Nanobody substitutions at a surface of the methyltransferase CbiT

This site on CbiT, the decarboxylating precorrin-6Y C5,15-methyltransferase of Methanobrevibacter, mixes hydrophobic side chains with polar loops and acidic groups. A binder has to cover the greasy parts while leaving polar atoms a partner or access to water. All structures and effects described here are predictions from a structural model, plausible but untested.

Target sequence: MIKDFDFINTCDISGFIKEEIRAIALYKSDVSKEDIVLDINCGIGEISTEFSKLSKEVYCIDEDNTAIEFSKTNIEKHGDIDKVKFINQDPLSAIRSIIDFDIAIIKANDDNIGEIIEEIHNRINSKGRIIILTNILDFALMSVNKLDELLYNPTISQIDVSKGQQLNKGVKLISDNPMTMIYVKKR

Starting nanobody sequence: EVQLVESGGGLVQPGGSLTLSCAASGSISDILLMAWYRQAPGKKRELVAGIFTNGDTIYMDSVKGRFTISRDNAKNSVYLQMNSLRAEDTAVYYCAAVRPEIFRFLTYWGQGTLVTVSS

Structure prediction before any mutation:
Amino acid sequence: MIKDFDFINTCDISGFIKEEIRAIALYKSDVSKEDIVLDINCGIGEISTEFSKLSKEVYCIDEDNTAIEFSKTNIEKHGDIDKVKFINQDPLSAIRSIIDFDIAIIKANDDNIGEIIEEIHNRINSKGRIIILTNILDFALMSVNKLDELLYNPTISQIDVSKGQQLNKGVKLISDNPMTMIYVKKR
Amino acid sequence: EVQLVESGGGLVQPGGSLTLSCAASGSISDILLMAWYRQAPGKKRELVAGIFTNGDTIYMDSVKGRFTISRDNAKNSVYLQMNSLRAEDTAVYYCAAVRPEIFRFLTYWGQGTLVTVSS
């Protein structure tokens, strides 16, 4: 597991998946050295960095060139860059170019999340695991509705993390914004 | 709003050097990094180099060791020193200010300055 502060200039970036959430994602994915992983909307590469050390191969996908360059930097420093392939394309085009994968981690950041889920469902290997992360309620609901339509029974979790801040008179808890995690396993 | 004014573009021979400058003004309190992007004809705009508020830098692979990004916090200015220029470095160079959004980035752009590398 990589600590949050080890990533380049990342602790204040909105949409950075913090280490507690990454730990839960790793656990629920049941990742092994046999698994091929998609990191969709990779951002600064924090998910790809973690999975690159535990899996066979990671596709680090983002349509934004800036995200790809951030991810390369972080994965070179903290991950296993030899296991990572970077795709600077939109999610749907990227998924269609990939022959084989076992795990998909998706940061839901747009109203096309249903199309992305359907494309992953159609292509992911049997026993595949799909994890959707978002702090936007509408995208969480769109994700659940699409998974219901595809005849999954999704697990929906809201994850709240509070960190202690030392004060003169004691410790104050400071909460992060909650993260919604939606999990399914394909038969 | 962020306003960005670039300068320093021009014609230079292969192997030559050029310095680009960018002055930033406006609301910059939540800017993650200042950067230079470039766009060659028929190609998409790509990140060349960036400098974070804390001074950390990032470079695309093809410019590492040839280009250096720096900033002057007192002047809110960012500079790109370009050495050992090649024909493939010919592009319009854009100064940019990059702000984080929900699982994405929002970028403010300058007007661009043309760099031509040709004998």
């Amino acid at each position: 597991m990589i600590k949050d502060f080890d990533f380049i200039n990342t602790c204040d970036i909105s949409g950075f998946i913090k280490e507690e959430i990454r730990a839960i994602a790793l656990y629920k994915s049941d990742v092994s050295k046999e698994d091929i992983v998609l990191d969709i909307n990779c951002g600064i590469g924090e998910i790809s960095t973690e999975f690159s050390k535990l899996s066979k191969e990671v596709y680090c996908i983002d349509e934004d060139n800036t995200a790809i360059e951030f991810s390369k930097t972080n994965i070179e420093k903290h991950g296993d860059i030899d296991k990572v392939k970077f795709i600077n394309q939109d999610p749907l085009s990227a998924i269609r170019s990939i022959i084989d994968f076992d795990i998909a981690i998706i940061k839901a950041n747009d109203d096309n999340i249903g199309e992305i889920i359907e494309e992953i469902h159609n292509r992911i290997n049997s026993k595949g695991r799909i994890i959707i992360l978002t702090n936007i309620l509408d995208f969480a609901l769109m994700s659940v509705n699409k998974l219901d339509e595809l005849l999954y029974n999704p697990t929906i979790s809201q994850i709240d993390v509070s960190k202690g801040q030392q004060l003169n008179k004691g410790v104050k808890l400071i909460s992060d914004n909650p993260m919604t995690m939606i999990y399914v396993k394909k038969r | 709003e962020v306003q960005l004014v670039e300068s320093g573009g021009g014609l230079v021979q292969p192997g030559g050097s050029l310095t680009l400058s960018c002055a930033a003004s406006g609301s910059i309190s939540d800017i993650l990094l200042m950067a230079w992007y470039r766009q060659a004809p028929g190609k998409k705009r790509e990140l060349v180099a960036g400098i974070f508020t804390n001074g950390d830098t990032i470079y695309m692979d093809s410019v590492k060791g040839r280009f250096t990004i720096s900033r002057d916090n007192a002047k809110n200015s960012v500079y790109l020193q370009m050495n050992s220029l090649r024909a493939e470095d010919t592009a319009v160079y854009y100064c940019a200010a990059v702000r984080p959004e929900i699982f994405r980035f929002l970028t403010y752009w300058g007007q661009g300055t043309l760099v031509t590398v040709s004998s």

Residues are numbered sequentially along each chain, without an antibody numbering scheme. Initially, all three binding loops (CDR1, CDR2 and CDR3) meet at target F70, while the binder's framework touches target N65, T66 and E69. Each candidate is made from the best design so far and compared with it.

1. F105Y adds a hydroxyl to a CDR3 ring that rests against target T66, A67 and F70. The substitution is predicted to be damaging. The model cannot place this binder reliably, so there are no new contacts to explain the result.

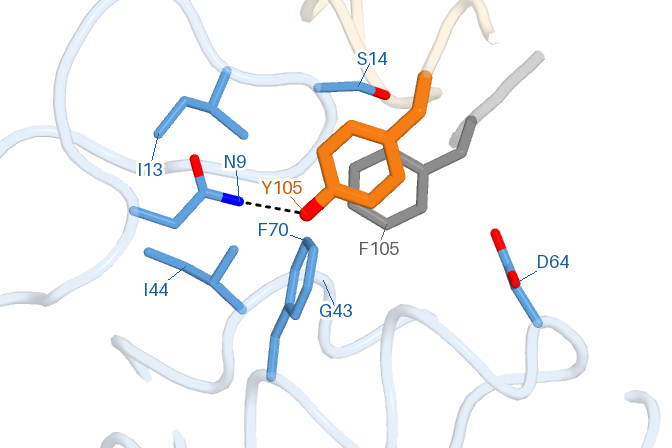
F105Y, with the old side chain in gray, the new one in orange and target residues, including N9, D64 and F70, in blue. Each close-up shows one of several predicted models, with close polar atoms joined by dashes; a bond that most other predictions lack is treated as absent in the text.

2. R104Y replaces a CDR3 arginine that hydrogen-bonds to the backbone of target N109 and forms a salt bridge with target D110. This too is predicted to be damaging. No dependable pose emerges, but tyrosine plausibly cannot reproduce arginine's polar interactions.

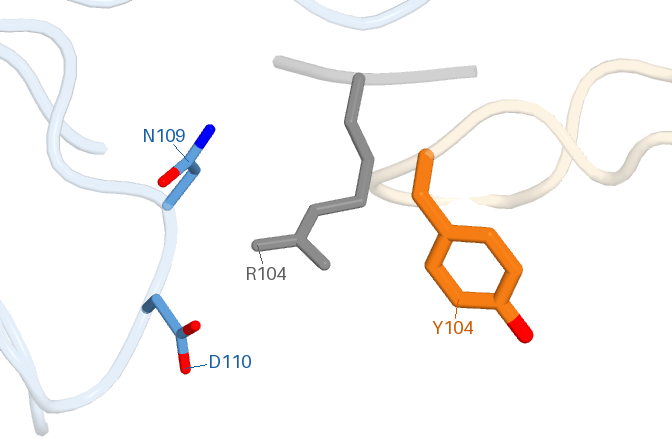
R104Y laid onto the earlier design's pose, beside target N109 and D110.

3. L33M changes a CDR1 leucine lying against target F70. It is predicted to be strongly advantageous and becomes the best design so far. Methionine also touches F70, and its unbranched, flexible chain may fit the ring better. Elsewhere, binder R104 settles against target N109 and loses its salt bridge to D110.

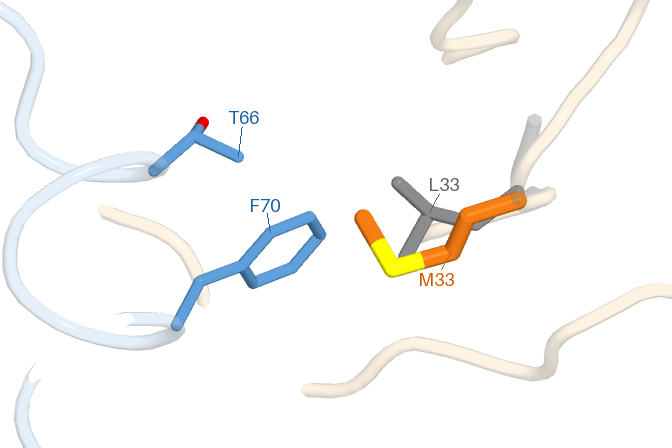
L33M with target T66 and F70.

4. R104S shortens the arginine, which now lies along target N109 and hydrogen-bonds to it. The predicted effect is damaging. Serine keeps no lasting contact with the target, suggesting that polarity without reach is insufficient here.

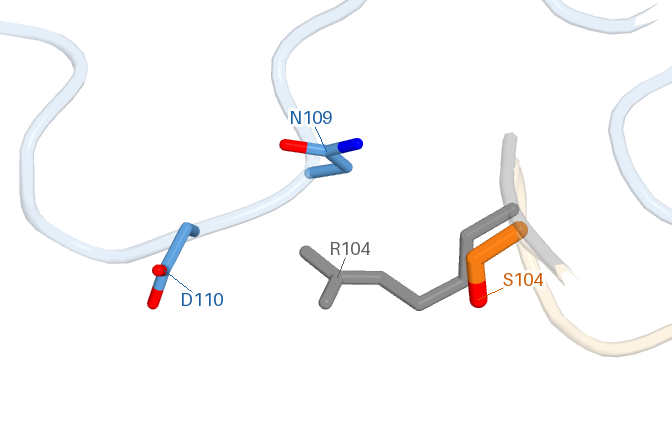
R104S with target N109 and D110.

5. P100H replaces a CDR3 proline that only grazes target D12 and F16. The model predicts a damaging change. Histidine meets target I13 and G15, and binder R104 regains its salt bridge to target D110, so the contacts alone do not explain the setback.

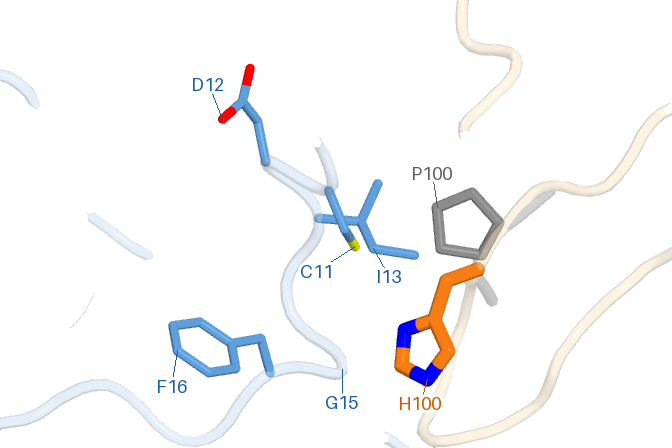
P100H among target C11, D12, I13, G15 and F16.

6. R104I puts a branched hydrocarbon in place of the arginine bonded to target N109. It is predicted to be severely damaging, and the binder's placement becomes uncertain. An isoleucine side chain cannot donate hydrogen bonds, which probably contributes.

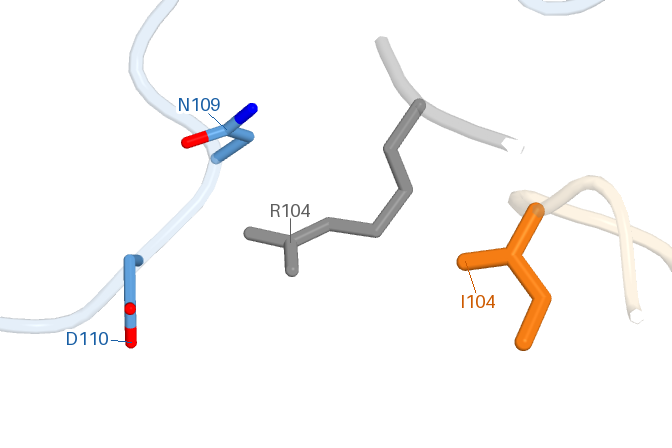
R104I laid onto the earlier design's pose, near target N109 and D110.

7. I58F+F105L enlarges a CDR2 residue touching target E69 and F70, and removes a CDR3 ring touching target F16, T66, A67 and F70. Together they are predicted to be severely damaging. The model finds no convincing arrangement, and this candidate alone cannot divide the blame.

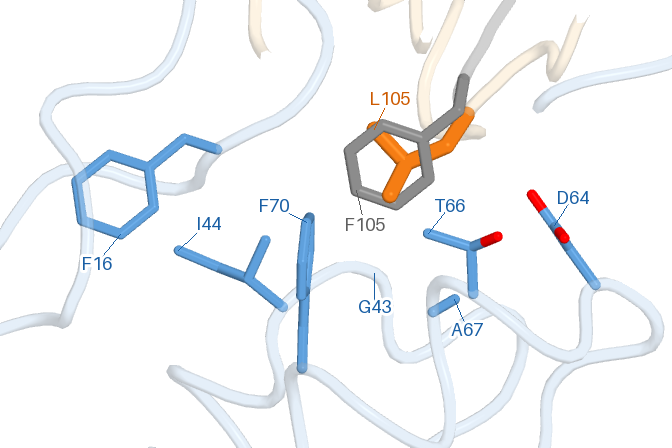
The F105L substitution of this pair, with target F16, T66, A67 and F70 among its neighbours.

8. R104Y is now made in the presence of M33, where the arginine's partner is target N109. The prediction is severely damaging, without a trustworthy pose. A large side chain with a polar tip seems a poor stand-in for arginine's flexible chain and charged head.

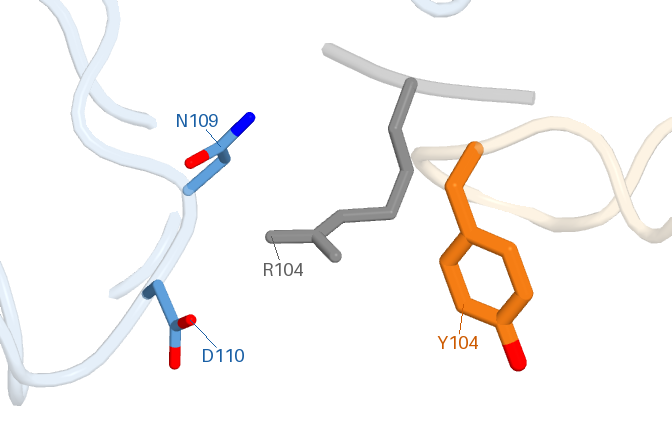
R104Y superimposed on the earlier design's pose, with target N109 and D110.

9. F105L alone removes the ring that contacts target F16, T66, A67 and F70. It is predicted to be severely damaging, again leaving the pose unresolved. Leucine probably lacks the broad, flat surface this spot favors. This substitution could account for candidate 7, leaving the effect of I58F unknown.

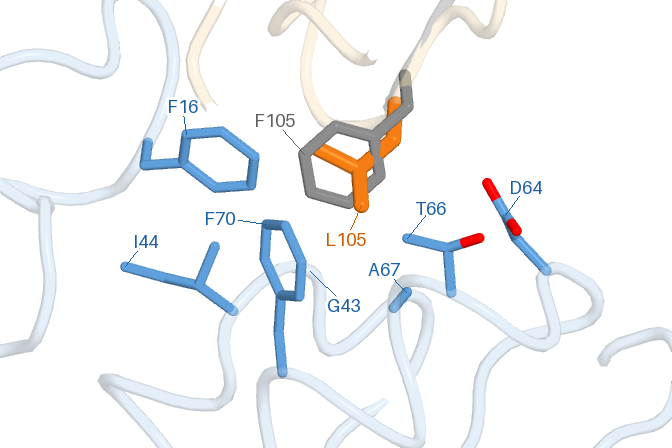
F105L surrounded by target residues including F16, T66, A67 and F70.

10. F52L trims a CDR2 ring that sits against target I8, N9 and F70. Predicted to be advantageous, it joins L33M in the best design so far. Leucine retains only F70, but binder I58 gains target T73 and binder F105 gains target G43. The smaller side chain may let its neighbours settle closer.

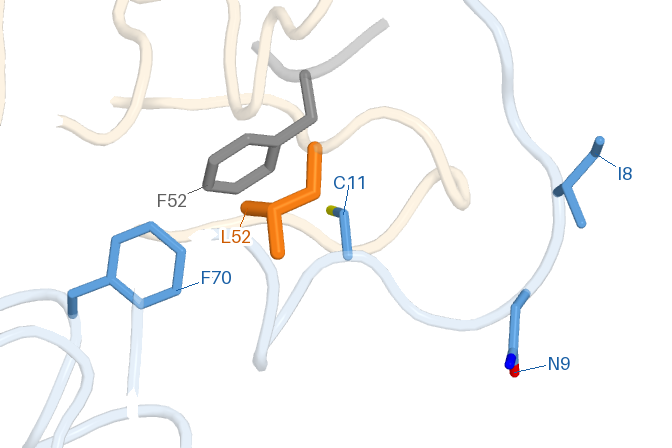
F52L with target I8, N9, C11 and F70.

11. F105Y+T107P alters the ring touching target G43, I44, T66, A67 and F70, along with a CDR3 threonine that has no stable target contact. The pair is predicted to be advantageous and is carried forward. In a shifted pose, Y105 keeps T66, A67 and F70, touches target S14, hydrogen-bonds to target N9 and makes a backbone hydrogen bond with target D64. Binder E101 gains a backbone hydrogen bond with S14, while binder I102 leaves target I136. P107 has no steady partner but may shape the loop. Because F105Y was unfavorable in the starting design, tyrosine's value seems to depend on the proline, the earlier substitutions, or both.

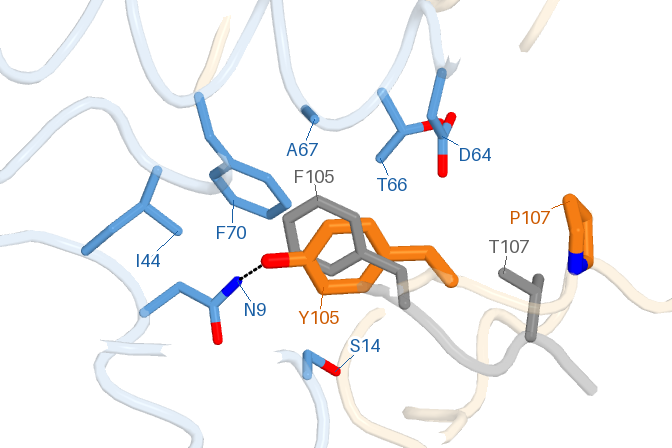
F105Y+T107P with target residues including N9, S14, D64 and F70.

12. F103T replaces a CDR3 phenylalanine that leans on target N109 and I136 and shares a backbone-to-backbone hydrogen bond with target I13. A severely damaging effect is predicted. Threonine holds no steady contact, and binder P100 and E101 lose their links to target C11 and S14, respectively. The ring probably anchors this stretch of loop.

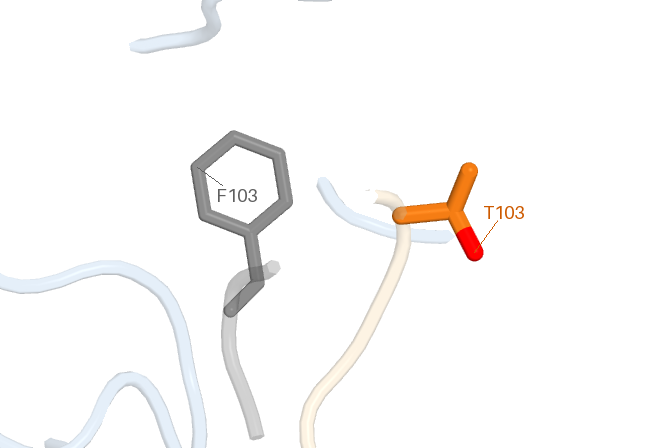
F103T with the old binder laid onto the new pose and no target residue near enough to draw.

13. L52V shortens a leucine that, in the shifted pose, reaches target I8, N9 and F70. This is predicted to be damaging. Valine retains only F70, and although other contacts form, binder F103 loses target I13 and I136. Leucine may offer a useful size between valine and phenylalanine.

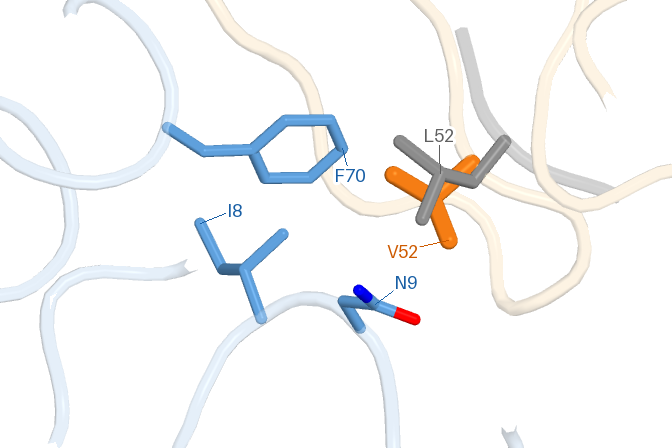
L52V with target I8, N9 and F70.

14. R104Y is made where the arginine's contact is now a backbone hydrogen bond with target S14. The candidate is predicted to be severely damaging. The binder adopts a different pose, with tyrosine merely brushing target F5. A backbone bond does not by itself explain a need for arginine; the side chain may help maintain the loop's conformation.

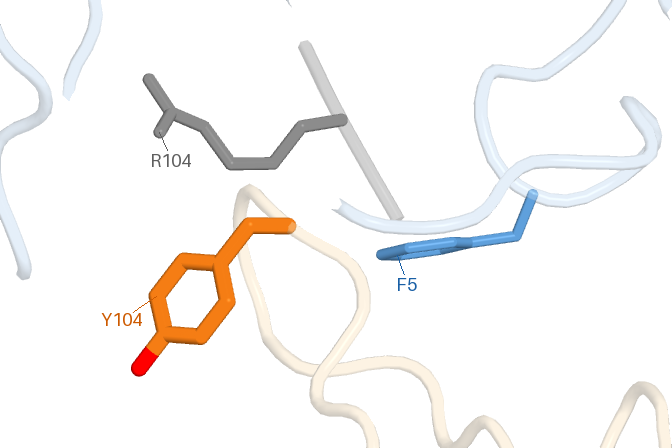
R104Y near target F5, with the old binder laid onto the new pose.

15. P100L exchanges the proline, now against target C11 and I13, for a more flexible hydrophobic residue. It is predicted to be tolerated, with essentially no change, and is not kept. Leucine meets target I13 and G15 as the pose shifts, and contacts around target I8 and N9 are redistributed. Gains and losses may simply cancel.

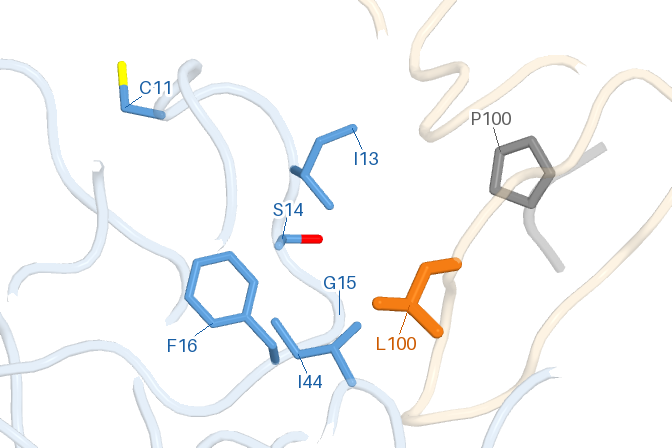
P100L with target residues including C11, I13 and G15.

16. D56S removes a negative charge from a CDR2 position touching target I8. The substitution is predicted to be damaging. Serine still touches I8, but binder I58 loses it, and binder F103 loses target I13 and I136. The cost appears indirect, since the local contact does not explain it.

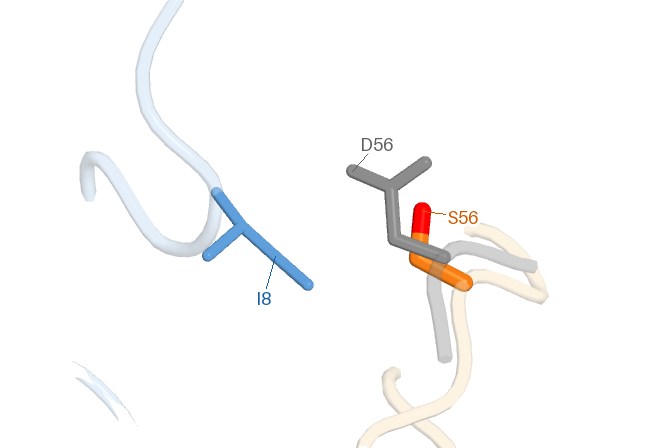
D56S beside target I8.

17. P100N+F103I changes the proline against target C11 and I13, and the phenylalanine engaging target I13, N109 and I136. The combination is predicted to be severely damaging. Asparagine only skims the target, isoleucine keeps just N109, and binder E101, R104 and Y105 all lose contacts with target S14. Loss of the ring would fit candidate 12, but neither substitution is isolated here.

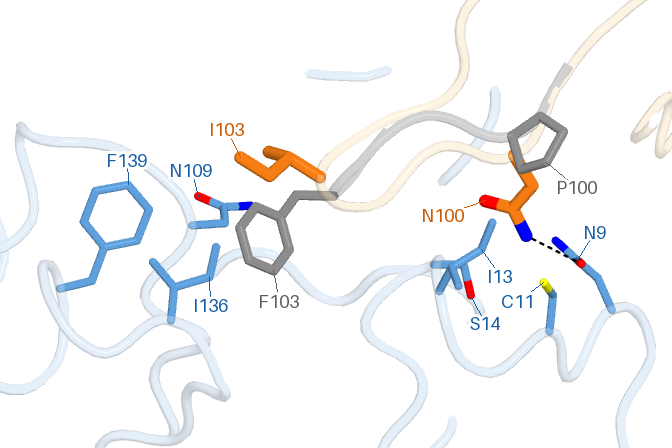
P100N+F103I with target residues including C11, I13, S14, N109 and I136.

18. T57Q+Y105T changes a CDR2 threonine in glancing contact with target I8, and the tyrosine engaging target N9, S14, D64, T66, A67 and F70. The model predicts a severely damaging result. Q57 remains marginal, T105 has no persistent contact, and binder F103 loses its backbone bond to target I13. Removing the aromatic ring is the likelier cause, given F105L, although T57Q may contribute.

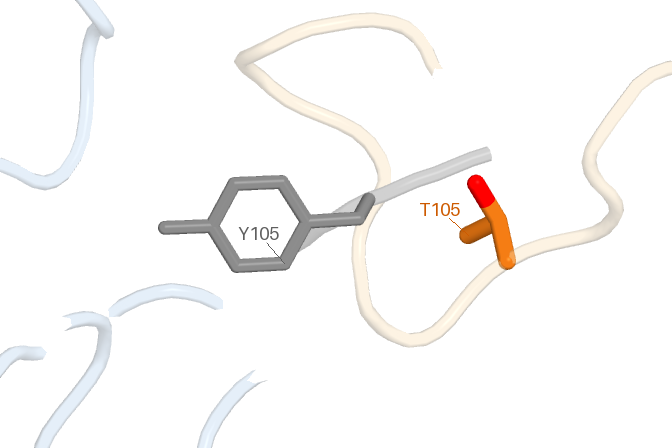
Y105T with the old binder laid onto the new pose and no target residue close enough to show.

The best design overall is candidate 11, carrying L33M+F52L+F105Y+T107P. It is predicted to be far better than the start, and its interface is modelled with confidence.

Final sequence: EVQLVESGGGLVQPGGSLTLSCAASGSISDILMMAWYRQAPGKKRELVAGILTNGDTIYMDSVKGRFTISRDNAKNSVYLQMNSLRAEDTAVYYCAAVRPEIFRYLPYWGQGTLVTVSS

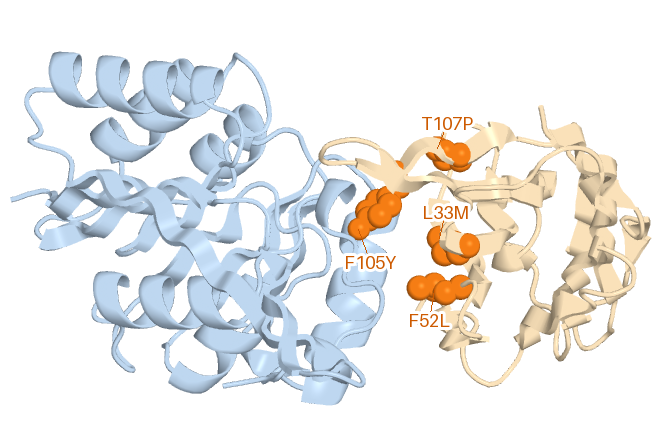
The final complex, with the target in pale blue, the binder in pale orange and side chains that differ from the start as orange spheres.

The predictions favor a well-fitted hydrophobic cluster around target F70, supplied by binder M33, L52, I58 and an aromatic ring at 105. Methionine is preferred to leucine at 33, and leucine to phenylalanine or valine at 52. Tyrosine at 105 adds a hydrogen bond to target N9, but its support comes only from a design that also contains M33, L52 and P107.

In the rest of CDR3, the predictions favor phenylalanine at 103, against target N109 and I136, and arginine at 104, in a loop that makes backbone hydrogen bonds with target I13 and S14. Position 100 accepts nonpolar proline or leucine, and in CDR2 aspartate is preferred to serine at 56. Binder framework residues Y37, L47 and K64 make polar links to target T66, N65 and E76, respectively, though no candidate tests them.

The changes to avoid, by these predictions, are removing the ring at binder position 103 or 105, replacing R104 with serine, isoleucine or tyrosine, and placing histidine at 100.